Biochemist: Our target is a group II intron maturase-specific domain-containing protein from Desulfobacter, possibly just one domain of it.

Target sequence: MRRSPRSGKWYPHTEPSKRSVERIKATVKRLTHRRRTPISVPNLIDEINYAIQGWSAYFHYKHSTKVLARVKWFTEERVRKHLCVRHKVRTRTNGYKRFSTDFLYNKLYLYRIPTYAKWKRA

Starting minibinder, 93 residues: MSVKEQIKRAMLLLGEDGIVEMPDVDDFDDDDDDAFAFIDVRGRIYPVFLEPDGDRIEVSIRHEDRLVAERTFDSYEDAYEFVREFKRRLESQ

How does the binder sit?

Structural biologist: It lies against a mostly helical surface rich in basic and aromatic side chains. Binder loop residue M22 nestles among the target's V21, K25, R70 and F74, while E21, D24, D26, D32 and D34 form salt bridges to target lysines and arginines. The binder's strands cover the target's W73, F74, E77 and Y96, and binder D65 reaches target R80 and T101. Every structure and effect on binding here comes from computation, with none measured by experiment.

Biochemist: What happens in the trial of E21V/F49M?

Structural biologist: It gives a large predicted loss. Valine cannot keep E21's salt bridge to target R70, and methionine, on the second strand, still touches target E77 and R92 but loses Y96. The binder also shifts, and either substitution could be responsible.

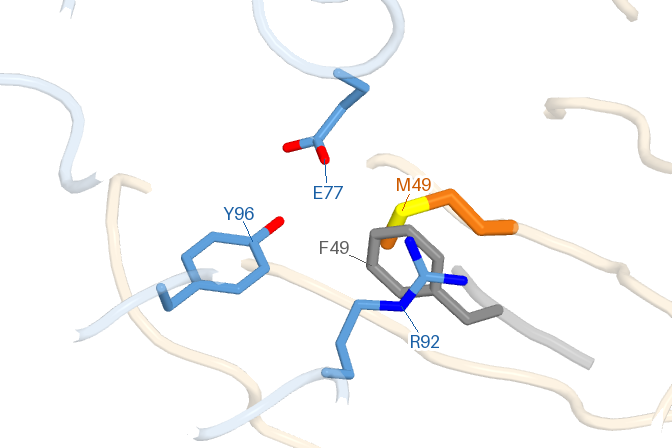
F49M beside target E77, R92 and Y96, with the old side chain gray, the new one orange and target residues blue. Only one of the repeated predictions is pictured each time, with dashes for its possible hydrogen bonds; some don't hold up in repeat predictions, and the text doesn't count them.

Biochemist: What about F38L, on the first strand?

Structural biologist: Predicted affinity is higher, and this becomes the running best. Leucine rests on target W73, as phenylalanine did. Binder D40 gains a salt bridge to target R70 and D24 gains one to K81, though D65 loses its bridge to R80. Dropping the ring may let neighboring residues settle closer.

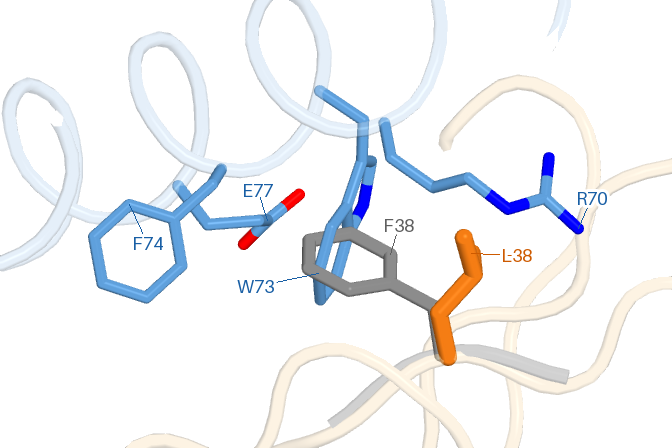
F38L with target R70, W73, F74 and E77.

Biochemist: With L38 in place, how does M22L do?

Structural biologist: It underperforms in silico. Methionine touches the target's V21, K25, R70, V71, W73 and F74, whereas leucine loses V21, V71 and F74. A flexible, unbranched chain probably reaches parts of this hollow that a branched one cannot.

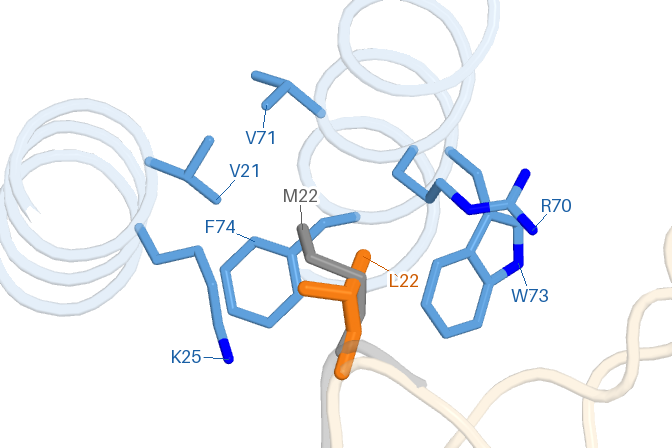
M22L among target V21, K25, R70, V71, W73 and F74.

Biochemist: And A37Y/D65W?

Structural biologist: Predicted affinity is far lower. A37, on the first strand, only grazed target W73, while loop residue D65 lay against target Y96 and hydrogen-bonded to T101. Tryptophan lacks the carboxylate for those bonds, but the variant cannot be placed reliably, so its contacts are unknown.

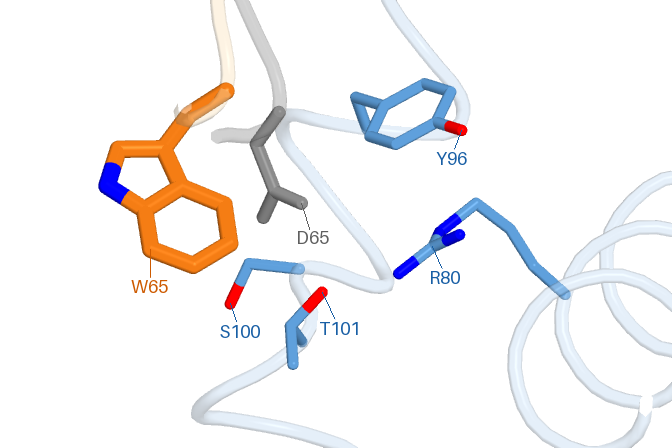
D65W laid onto the earlier design's pose, near target R80, Y96, S100 and T101.

Biochemist: What does E21D/P47E do?

Structural biologist: The pair brings a large predicted loss. Aspartate preserves the salt bridge to target R70. On the second strand, glutamate keeps proline's contact with target W73 and adds a hydrogen bond to Y96, but sits near the target's E77. Repulsion between those acids is plausible, though untested alone.

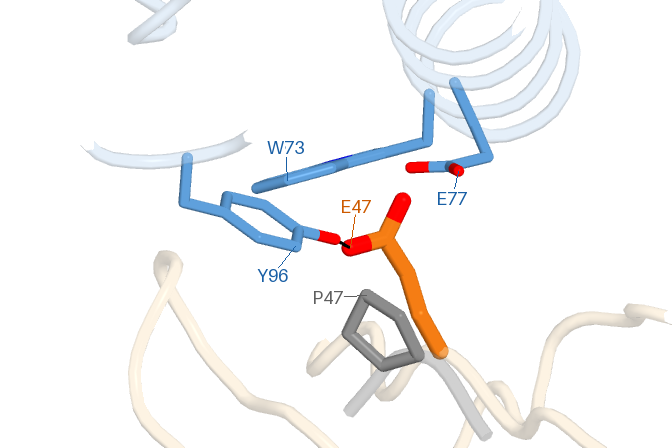
P47E with target W73, E77 and Y96.

Biochemist: How about L38P/R62F?

Structural biologist: It underperforms badly in silico. Proline still touches target W73, but removes a backbone hydrogen-bond donor from a strand. On the third strand, phenylalanine lies against target R92, T93 and Y96, without arginine's hydrogen bond to T93. Binder M22 also loses target V21 and F74, so the disturbance seems to spread.

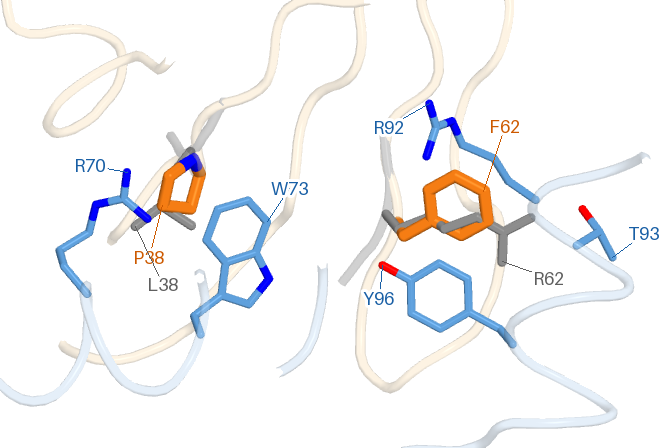
R62F and L38P with target R70, W73, R92, T93 and Y96.

Biochemist: What comes of D32L/A37F?

Structural biologist: Predicted affinity drops sharply. Leucine gives up the loop's salt bridge from position 32 to target K81, and phenylalanine hardly reaches target W73, much like alanine. The binder moves, and M22 comes away from target V21, K25 and R70, which may matter more than either local change.

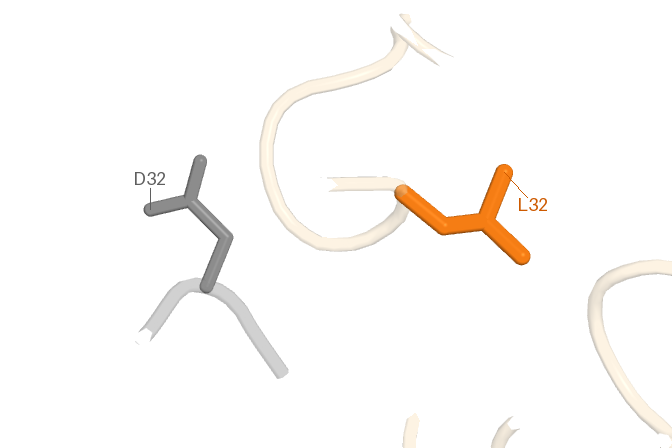
D32L, with the old binder laid onto the new pose and no target residue close enough to draw.

Biochemist: What about the charge reversal E64R?

Structural biologist: Predicted affinity is essentially unchanged, and the F38L design remains the running best. Neither side chain at this loop position makes lasting contact with the target. Binder D26 loses its salt bridge to target K29, apparently at little cost.

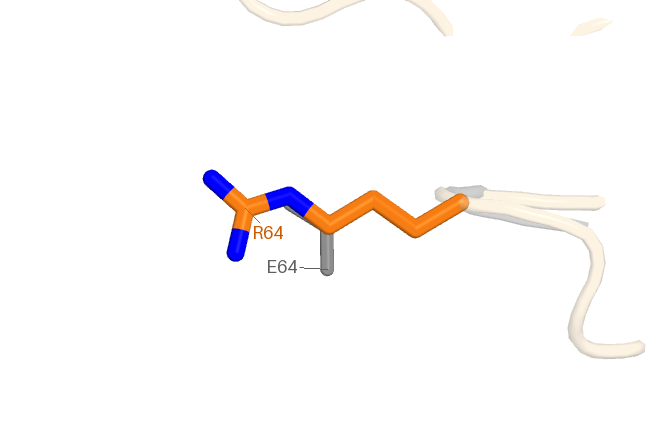
E64R, with no target residue close enough to draw.

Biochemist: And D32G/R62I?

Structural biologist: It performs about the same in silico and is not carried forward. Glycine loses the bridge to target K81, while isoleucine keeps the packing against target R92 and Y96 but cannot hydrogen-bond to T93. Both polar links look dispensable, so their loss alone probably doesn't explain the earlier D32L and R62F pairs.

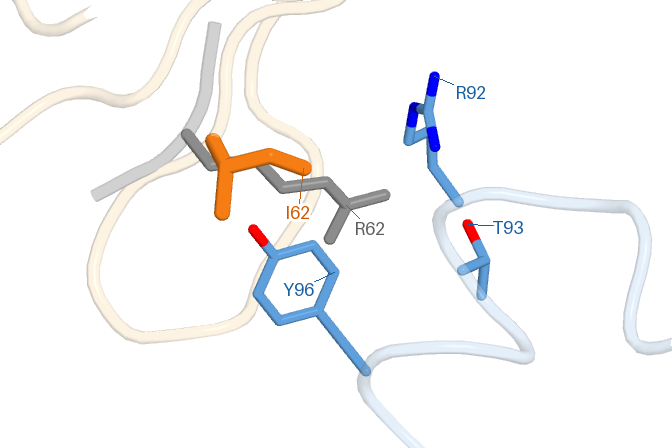
R62I with target R92, T93 and Y96.

Biochemist: How does M22P/A37G fare?

Structural biologist: That is a predicted loss. Proline keeps none of methionine's contacts, and glycine remains marginal to target W73. Binder D24 loses its bridges to target K29 and R78 and ends up near the like-charged target E22. This fits a role for M22 as an anchor, although glycine may also loosen the strand.

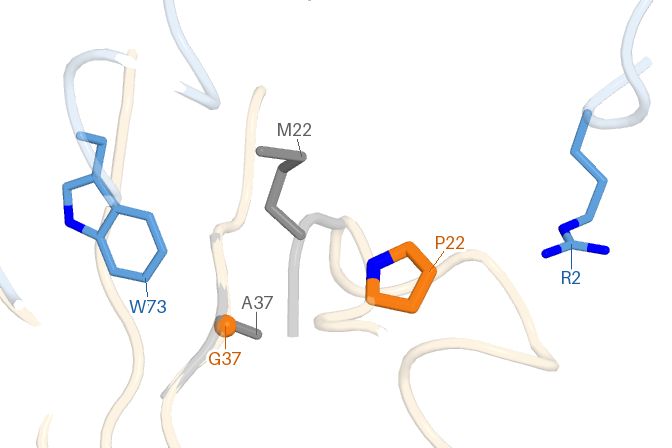
M22P and A37G, with the old binder laid onto the new pose, near target R2 and W73.

Biochemist: What about D24P/D34Q, both in the acidic loop?

Structural biologist: Predicted affinity is much lower. D24 bridged to the target's K29, R78 and K81 and touched F74, whereas proline contacts only K25. Glutamine loses D34's bridges to target K81 and R92. Binder P23 also loses its backbone hydrogen bond to target K25, so altered loop shape and lost charge could both contribute.

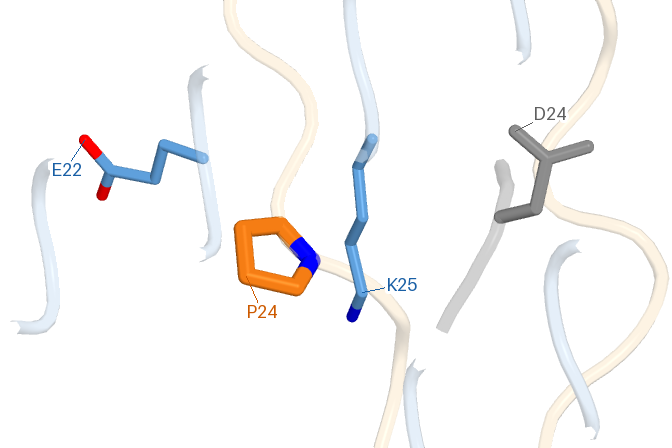
D24P, with the old binder laid onto the new pose, near target E22 and K25.

Biochemist: And A37N/L38V?

Structural biologist: A large predicted loss follows. Asparagine only brushes target W73 and valine still rests against it, so the local contacts explain little. The binder does shift, however, taking M22 off target V21, K25 and R70.

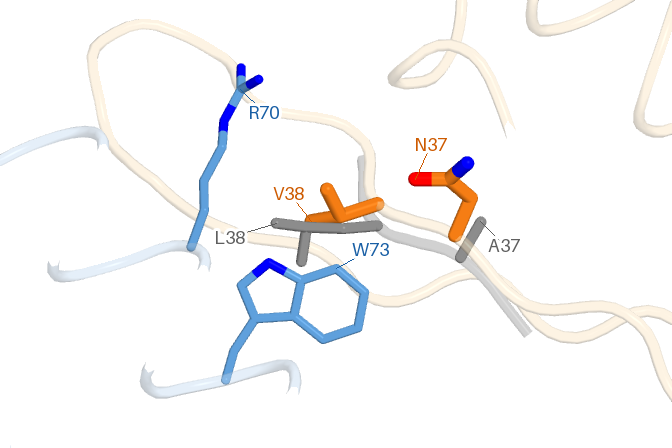
L38V and A37N with target R70 and W73.

Biochemist: What does the trial of E21A/D32E show?

Structural biologist: It underperforms the running best in silico. Alanine loses the bridge to target R70. In a shifted pose, the longer acid at 32 trades target K81 for bridges to R34 and R78 and contact with H33. These new partners seemingly don't make up for losses elsewhere, including binder P23's hydrogen bond to target K25.

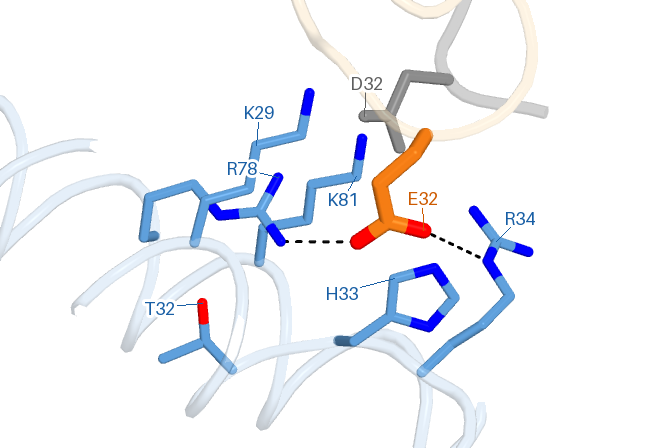
D32E, with the old binder laid onto the new pose, near target K29, H33, R34, R78 and K81.

Biochemist: How about P47F/R62K?

Structural biologist: Predicted affinity falls steeply. Phenylalanine touches target E77 as well as W73. Lysine keeps target Y96 but leaves R92 and T93, pairing with E76 and E77 close to the positive R80. The binder is repositioned and M22 loses target V21 and F74, so the new salt bridges may come at the expense of the overall fit.

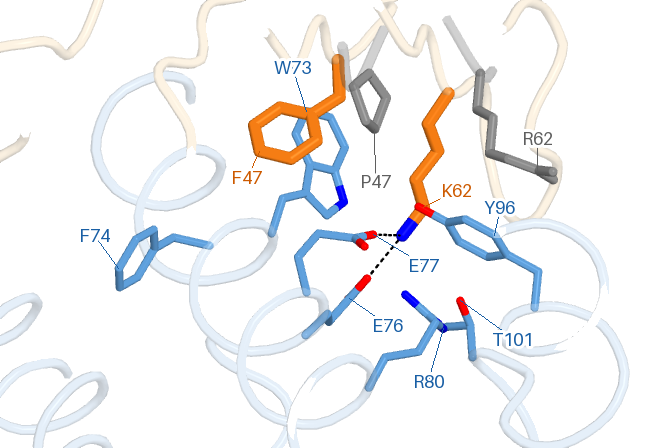
R62K and P47F with target W73, E76, E77, R80 and Y96.

Biochemist: What happens with D26E/A37E?

Structural biologist: The predicted loss is large. At loop position 26, the salt bridge to target K29 gives way to a backbone hydrogen bond, and glutamate at 37 just skims target K25 and W73. Again the binder shifts and M22 leaves target V21, K25 and R70. Extra negative charge is evidently no guarantee, even against a basic surface.

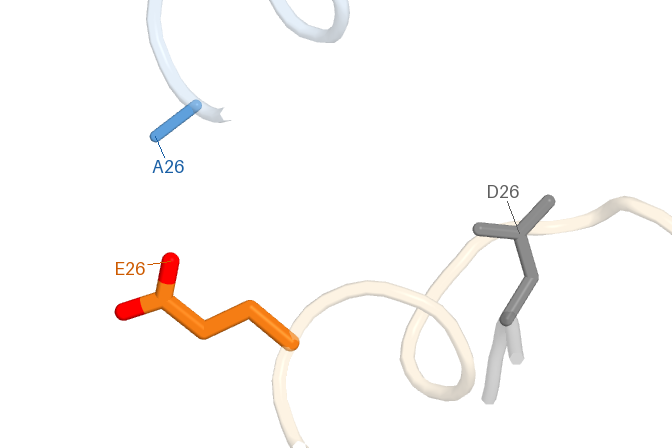
D26E, with the old binder laid onto the new pose, near target A26.

Biochemist: And M22Y/P47R?

Structural biologist: Predicted affinity is lower. Tyrosine touches only target K66 and R70, suggesting that its ring doesn't fit methionine's hollow. Arginine keeps target W73 and bridges to E76 and E77, but approaches the like-charged R80. As the pose changes, binder E21 swaps target R70 for K66.

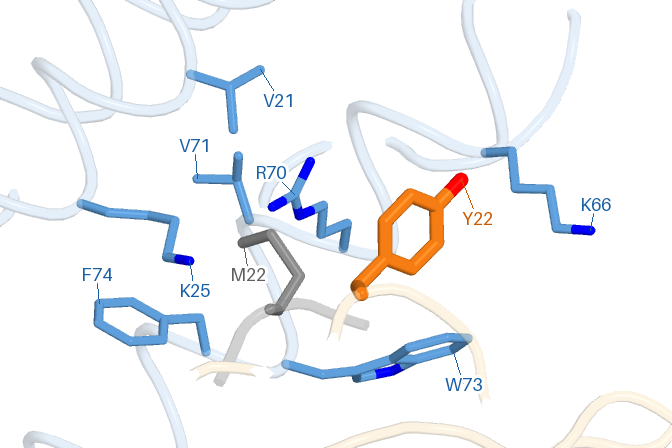
M22Y with target V21, K25, K66, R70, V71, W73 and F74.

Biochemist: What about D24N/L38A?

Structural biologist: It gives a predicted gain and becomes the running best. Asparagine replaces D24's salt bridges and its contact with target F74 with a hydrogen bond to R78, while alanine still touches target W73. Binder E21 now lies against target R70, and D65 regains its bridge to R80. The contacts don't readily explain the gain, and neither substitution is tested alone, but a charge at 24 appears unnecessary here.

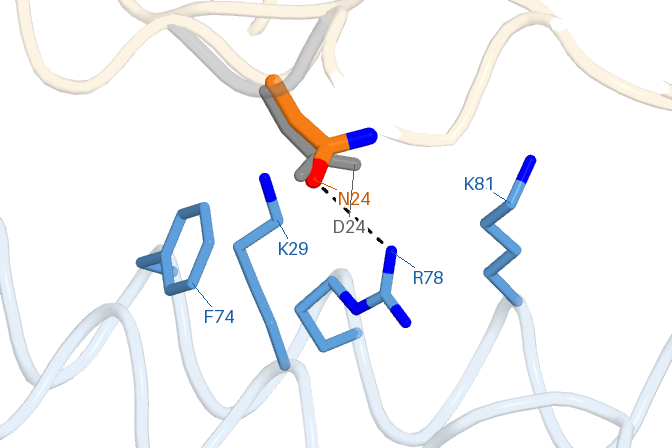
D24N with target K29, F74, R78 and K81.

Biochemist: Which design comes out best overall?

Structural biologist: That one, carrying D24N/F38A relative to the start, with position 38 changed by way of leucine. It far outperforms the starting design in silico, and its interface is predicted with confidence.

Final sequence: MSVKEQIKRAMLLLGEDGIVEMPNVDDFDDDDDDAFAAIDVRGRIYPVFLEPDGDRIEVSIRHEDRLVAERTFDSYEDAYEFVREFKRRLESQ

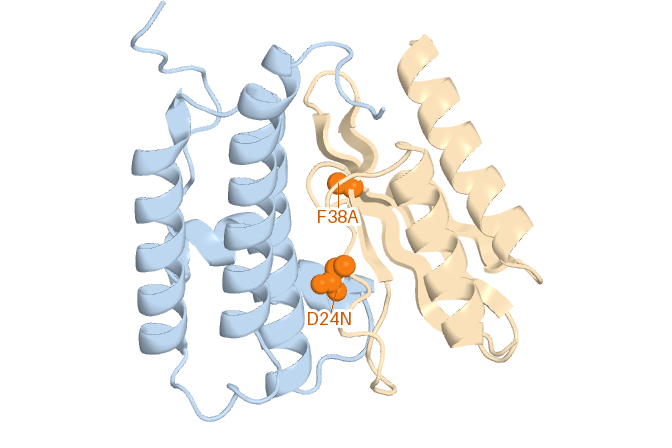
The whole final complex, with the target pale blue, the binder pale orange and the side chains that differ from the start as orange spheres.

Biochemist: So what does this target want from a binder?

Structural biologist: The predictions favor methionine at binder position 22, reaching into the hollow formed by the target's V21, K25, R70, V71, W73 and F74. Leucine does worse there, as do the pairs containing proline or tyrosine. Around target W73, the best design places binder F36, A38, I45 and P47, with F49 extending the nonpolar surface to target Y96. At 38, leucine beats phenylalanine and alanine works alongside N24, but small size isn't sufficient, since the valine and proline pairs fare poorly.

The favored design also keeps acids facing particular target bases: binder E21 and D40 with R70, D34 with K81 and R92, E51 with R92, and D65 with R80, plus hydrogen bonds to T101. Binder positions 24, 32, 62 and 64 tolerate some change, with neutral asparagine serving at 24 and isoleucine preserving the packing at 62.

The predictions argue against placing an acid beside target E77, or adding salt bridges at the cost of M22's seat. Every variant that replaces binder A37 or P47 also does worse, although each carries another substitution, so those are cautions rather than firm rules.